# Shaping a minibinder against a glycine cleavage H protein

A phenylalanine on one strand of the target offered an aromatic foothold near several acidic side chains. The target was a probable glycine cleavage system H protein from a Candidatus Lokiarchaeota archaeon, and the binder had 65 residues forming two helices and a terminal strand.

Target sequence: MLKVGEIEIPDDLKYSAKHQWAKVEGANIRIGITDFAKKQLKEIVFVEFISQVGDSIDASSDEPIATIESTKAVGEVFTPVSGEIVEINTSLEDDPDANLSDPYGNGWIFLIKPSSKDTDMGNLLDAAAYAEVVKKEL

Starting binder: NEEEEVTEEDLEELYEFFKKLLKLIRKAKSEGDDELYAIYKAIFKYYKEIFRRRAEQLGYKRLRF

Backbone model:
Amino acid sequence: MLKVGEIEIPDDLKYSAKHQWAKVEGANIRIGITDFAKKQLKEIVFVEFISQVGDSIDASSDEPIATIESTKAVGEVFTPVSGEIVEINTSLEDDPDANLSDPYGNGWIFLIKPSSKDTDMGNLLDAAAYAEVVKKEL
Amino acid sequence: NEEEEVTEEDLEELYEFFKKLLKLIRKAKSEGDDELYAIYKAIFKYYKEIFRRRAEQLGYKRLRF
């Protein structure tokens, strides 16, 4: 577990500069937003899934796949990897703030069947490189 | 409604309402009451749009993740 101040950054995940995380789980990739992103949003009011199970999503797209509405900001979520959505974390509809307060566990957002797994994962940052992104944005 | 005044207190009241509604949604789900669950989800969806409009009127930041 790396830390930048109070921001937690697990060693075993991959990250984007947009503060998404990705975890390889067999043939699939699980994604969510980082602890840094959650702390920028503060208290979460609701999550809306724009993309649905069965939809194809593209890591180069400028269309959000979900939004996270907070008491202070609106978060637009984009995907770090391309593929087909195979599962959505519906607990975020029922208890968004509590689940997103555990951003790397209960706060996951999509499970994706990747279309370009090695390429997309190879473009992502390890924990140390992501920690440098966080340091610059503090 | 060009003169409608929106405050952070209005959004906090809506947020407290959502928290109560989420508890009802979780209860209906845990009890297997599909009809009541669907009713609460529809109410939640209606007020999400109101919250979004109010947040926009207050100029909430848009963060991109």

All structures and binding outcomes here were computed, not measured. Each candidate was compared with the template, the best design up to that point. Residues belong to the binder unless marked as the target's.

## 1. Phe44Met, Lys48Pro and Phe65Tyr

Think of Phe44Met, Lys48Pro and Phe65Tyr together as a predicted downgrade to binding. Phe44 and Lys48, on the second helix, had rested against target Phe46, while the terminal Phe65 had filled a pocket lined by target His19, Ile33, Ala37 and Leu41. The candidate could not be placed reliably, but proline may have disrupted the helix.

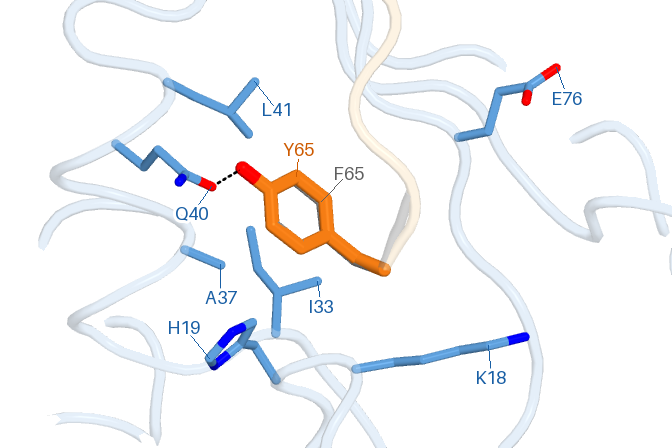
Phe65Tyr near target His19, Ile33 and Leu41, with the old side chain gray, the new one orange and target residues blue. Dashes in these pictures mark polar contacts in a single prediction; the discussion ignores those that don't recur across predictions.

## 2. Lys48Ser and Phe51Met

Against the template, Lys48Ser with Phe51Met was predicted to make a poorer binder. Both original side chains had covered target Phe46, and Phe51 had also reached target Val45. No dependable complex emerged, perhaps because too little nonpolar surface remained to cover this patch.

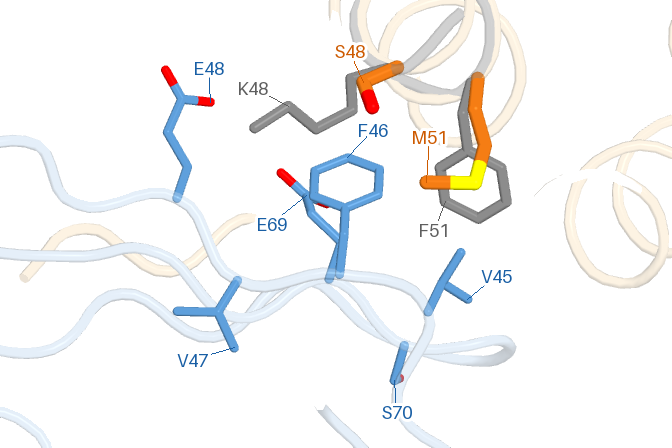
Lys48Ser and Phe51Met laid onto the template's pose, near target Val45 and Phe46.

## 3. Arg26Lys, Tyr60Phe and Phe65Lys

The Arg26Lys, Tyr60Phe and Phe65Lys swaps hurt predicted binding. On the first helix, Arg26 had bonded to the backbone of target Asp94 and paired with target Asp95; lysine only grazed the former. Phe60, in the loop, lost the hydrogen bond to target Thr71. Lys65 bonded to target Gln40 but gave up most pocket contacts, probably a poor trade.

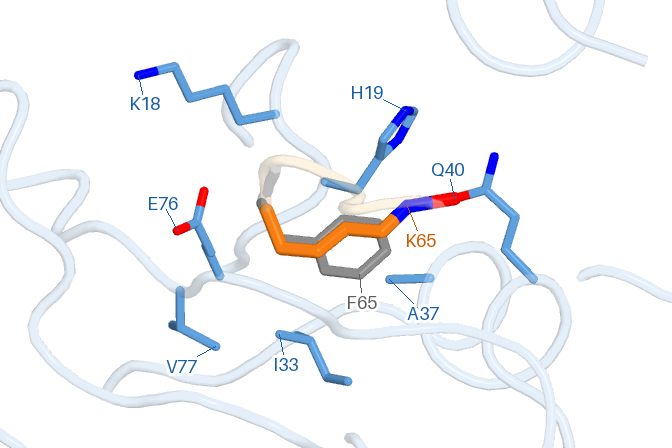
Phe65Lys near target His19, Ala37 and Gln40.

## 4. Leu22Phe and Lys61Pro

Leu22Phe with Lys61Pro amounted to a large upgrade in predicted binding. The first-helix Phe22 kept leucine's contacts with target Asp94 and Pro96 and extended to target Phe46. Pro61 retained the backbone bond to target Val74, added packing against target Ala73, and may have stiffened the approach to the strand. Their contributions could not be separated, and both entered the template.

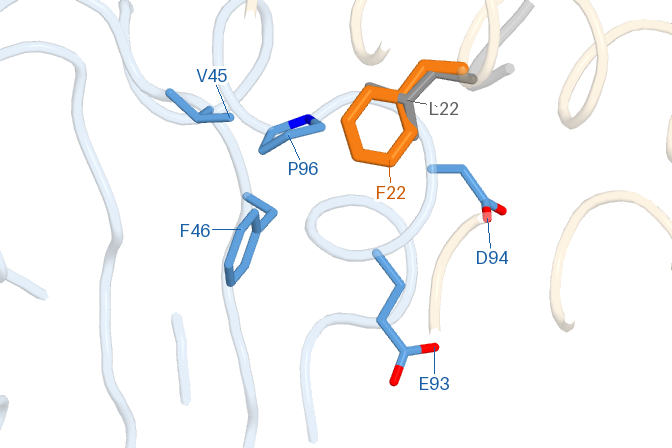
Leu22Phe near target Phe46, Asp94 and Pro96.

## 5. Tyr15Asp and Arg26Lys

Tyr15Asp and Arg26Lys were predicted to leave a much poorer binder. On the first helix, Tyr15 had lain across target Glu43, Val45 and Thr71; aspartate instead paired with target Lys72, possibly repelled by the glutamate. Lys26 made no lasting contact. The binder shifted, pulling Phe18 and Phe22 off target Phe46.

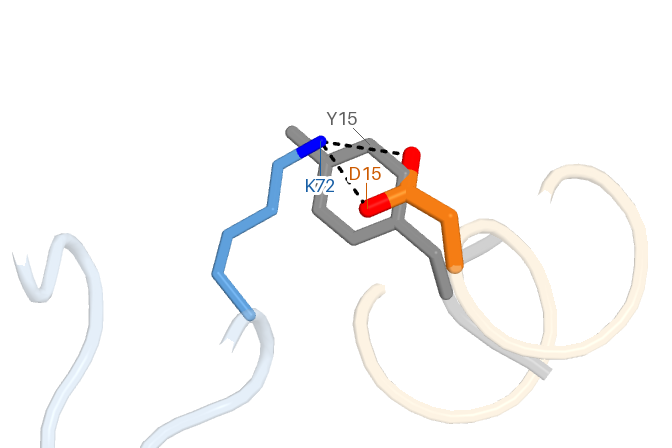
Tyr15Asp near target Lys72, with the old binder laid onto the new pose.

## 6. Lys41Arg and Glu56Arg

The Lys41Arg and Glu56Arg swaps, both on the second helix, helped predicted binding. Arg41 kept the template's salt bridge to target Asp94 and added a hydrogen bond to the backbone of target Glu93. Position 56 made no steady contact before or after, though positive charge may have suited the acidic target. Both were carried forward.

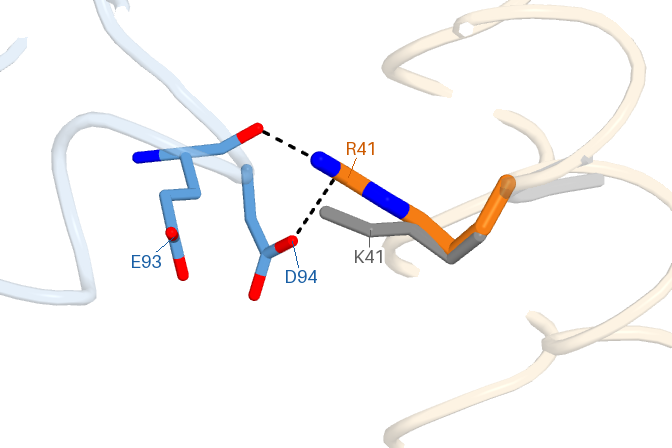
Lys41Arg beside target Glu93 and Asp94.

## 7. Arg41Asp, Arg52Tyr and Leu63Val

Think of Arg41Asp, Arg52Tyr and Leu63Val as a steep downgrade in modelled binding. Asp41 lost its hold on target Glu93 and Asp94. On the second helix, Tyr52 offered hydrogen bonds to target Glu48 and Glu69 where arginine had made salt bridges. Val63, on the strand, no longer reached target Ala73. Lost charge pairing was a plausible cause.

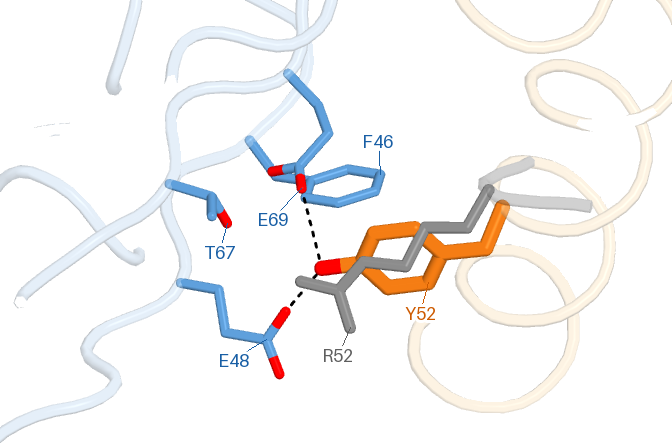
Arg52Tyr near target Phe46, Glu48 and Glu69.

## 8. Tyr60Lys and Phe65Leu

Against the template, Tyr60Lys with Phe65Leu left predicted binding about unchanged. Lys60 touched only target Lys72, giving up tyrosine's contacts with target Thr71 and Ala73. Leu65 kept the backbone bonds and most pocket contacts, suggesting that an aromatic ring was dispensable there. The template stayed as it was.

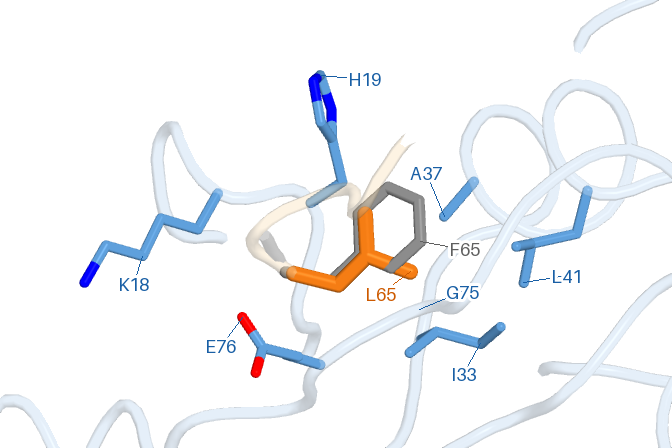
Phe65Leu among target His19, Ile33, Ala37 and Leu41.

## 9. Phe22Val, Phe44Lys and Pro61Ala

The Phe22Val, Phe44Lys and Pro61Ala swaps hurt predicted binding badly. Val22 left target Asp94 and Pro96 for neighbouring Asp95, and Lys44 exchanged packing on target Phe46 for bonds to the backbone of target Glu93 and Asp94. Ala61 lost target Ala73. Arg26 also lost contacts, so the reduced packing may have unsettled nearby side chains.

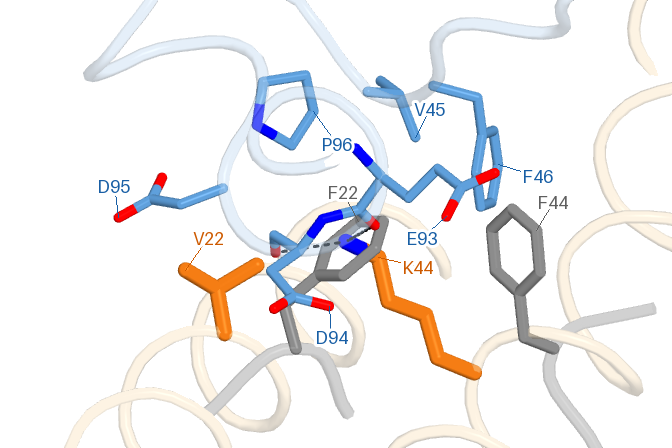
Phe22Val and Phe44Lys near target Phe46, Asp94 and Pro96.

## 10. Phe44Gln, Tyr60Ser and Leu63Ala

Phe44Gln, Tyr60Ser and Leu63Ala came out roughly neutral for predicted binding and were not kept. Gln44 traded target Phe46 for the backbone of target Glu93, Ser60 lost contact, and Ala63 kept only its backbone bonds to target Val74 and Glu76. New packing by Leu11 and Tyr15 may have compensated, but the contacts did not fully explain this tolerance.

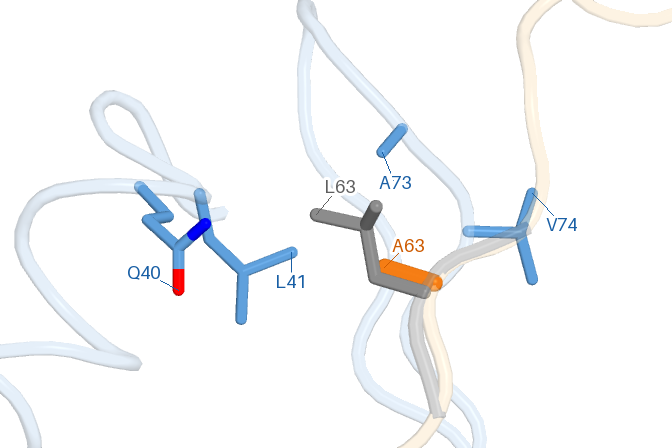
Leu63Ala near target Leu41, Ala73 and Val74.

## 11. Tyr15Lys, Tyr60Lys and Phe65Leu

Tyr15Lys, Tyr60Lys and Phe65Leu were predicted to make a better binder. Lys15 preserved tyrosine's packing and added a salt bridge to target Glu43. Lys60 held the backbone bond to target Thr71, which Leu11 and Glu12 now also touched, and Leu65 filled the pocket. Candidate 8 had differed only in retaining Tyr15, so Tyr15Lys made the difference in this background, probably through its charge. All three entered the template.

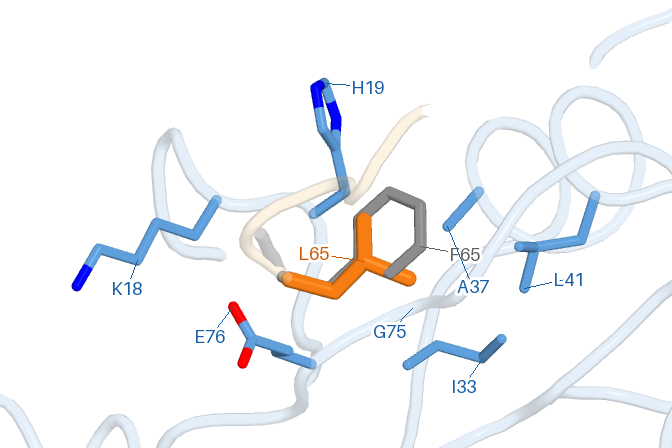
Phe65Leu near target His19, Ile33, Leu41 and Gly75.

## 12. Glu13Asp, Lys29Arg and Arg54Lys

The Glu13Asp, Lys29Arg and Arg54Lys swaps were about neutral for predicted binding. Each conserved charge on a helix. Arg29 paired with target Asp94 as lysine had, while positions 13 and 54 remained without steady target contacts. None was adopted.

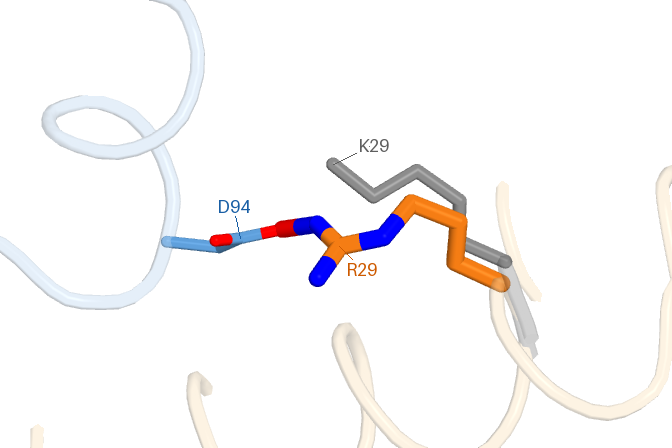
Lys29Arg beside target Asp94.

## 13. Phe22Tyr and Phe51Glu

Think of Phe22Tyr with Phe51Glu as a severe downgrade to predicted binding. Both phenylalanines had packed against target Phe46, and without them the binding position became uncertain. Glutamate would have brought negative charge to a nonpolar patch near target acids, a likely penalty, though the added tyrosine hydroxyl could also have interfered.

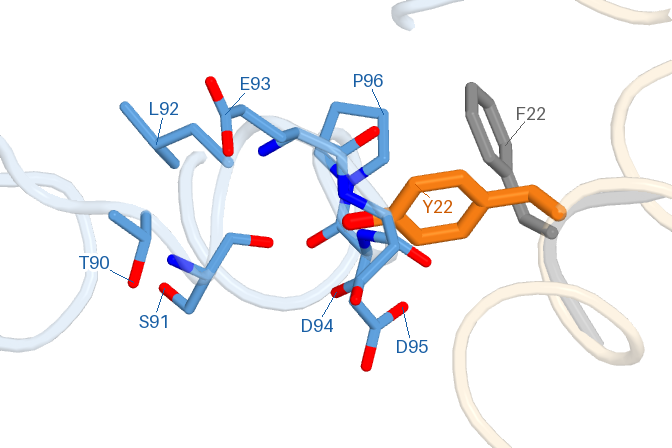
Phe22Tyr laid onto the template's pose, near target Asp94, Asp95 and Pro96.

## 14. Lys29Arg, Ile39Tyr and Ala55Met

Against the template, Lys29Arg, Ile39Tyr and Ala55Met left predicted binding much the same. Arg29 again paired with target Asp94, and position 39 stayed out of contact. Met55 reached from the second helix to target Thr71 and Ala73, but Glu12 and Lys60 lost packing on that threonine, perhaps cancelling the gain. The template was retained.

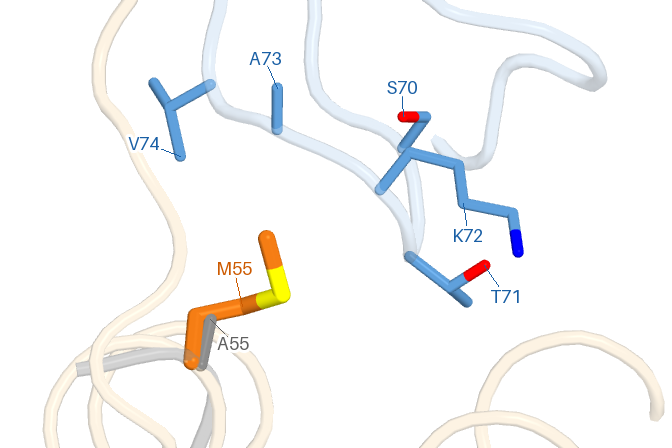
Ala55Met near target Thr71 and Ala73.

## 15. Lys48Gly and Lys60Ser

The Lys48Gly and Lys60Ser swaps sharply hurt predicted binding. Lys48 had covered target Phe46 and paired with target Glu48; glycine scarcely met the ring and may have loosened the helix. Ser60, Leu11 and Glu12 all lost target Thr71. Serine at 60 had been tolerated in candidate 10, which cast suspicion on glycine, although the backgrounds differed.

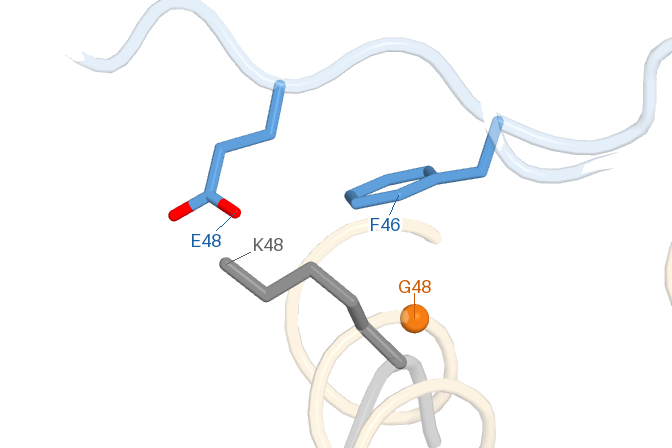
Lys48Gly beside target Phe46 and Glu48.

## 16. Phe44Leu, Arg64Ile and Leu65His

Phe44Leu, Arg64Ile and Leu65His together were an essentially neutral change for predicted binding and were not kept. Leu44 lost target Phe46. On the strand, Ile64 gave up a salt bridge to target Asp62 but replaced a like-charge encounter with target Lys18 by packing, a possibly even exchange. His65 kept the backbone bonds and part of the pocket.

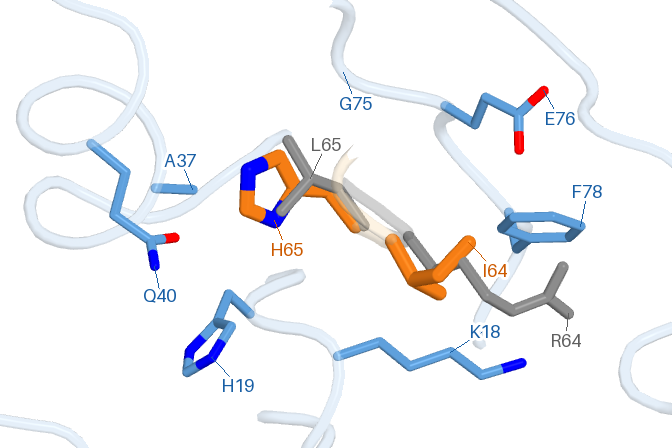
Arg64Ile and Leu65His near target Lys18, His19 and Phe78.

## What the target favored

Candidate 11 was the best design, with a confidently modelled interface and predicted binding far better than at the start. It carried Tyr15Lys, Leu22Phe, Lys41Arg, Glu56Arg, Tyr60Lys, Lys61Pro and Phe65Leu.

Final binder: NEEEEVTEEDLEELKEFFKKLFKLIRKAKSEGDDELYAIYRAIFKYYKEIFRRRARQLGKPRLRL

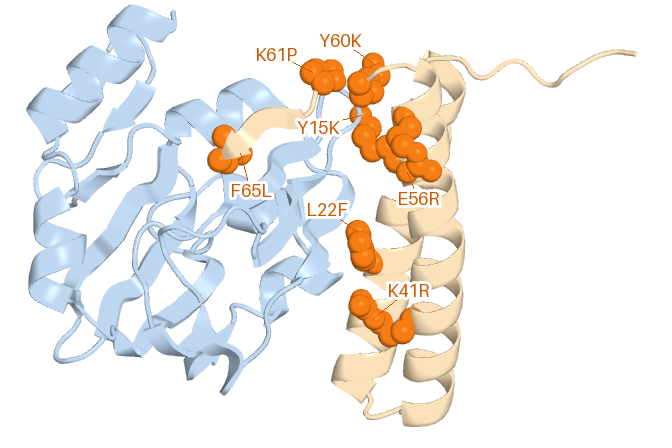
The final complex, with the target pale blue, the binder pale orange and side chains that differ from the start as orange spheres.

The predictions favored a nonpolar core around target Val45 and Phe46, supplied by Phe18, Phe22, Phe51 and the long stem of Lys48. Around it they favored positive charge: Lys15 for target Glu43, Arg26 and a basic residue at 29 for target Asp94 and Asp95, Arg41 near target Glu93, and Lys48 and Arg52 for target Glu48 and Glu69. From Pro61 onward, the binder paired its backbone with target Val74, Glu76 and Phe78, ending with leucine or phenylalanine in the pocket at 65, where histidine was also tolerated. Positions 44, 60, 63 and 64 appeared more forgiving.

Most evidence came from combined swaps, but the predictions argued against acids at 15, 41 or 51, lysine at 26 or 65, a small side chain at 22, and proline, serine or glycine at 48.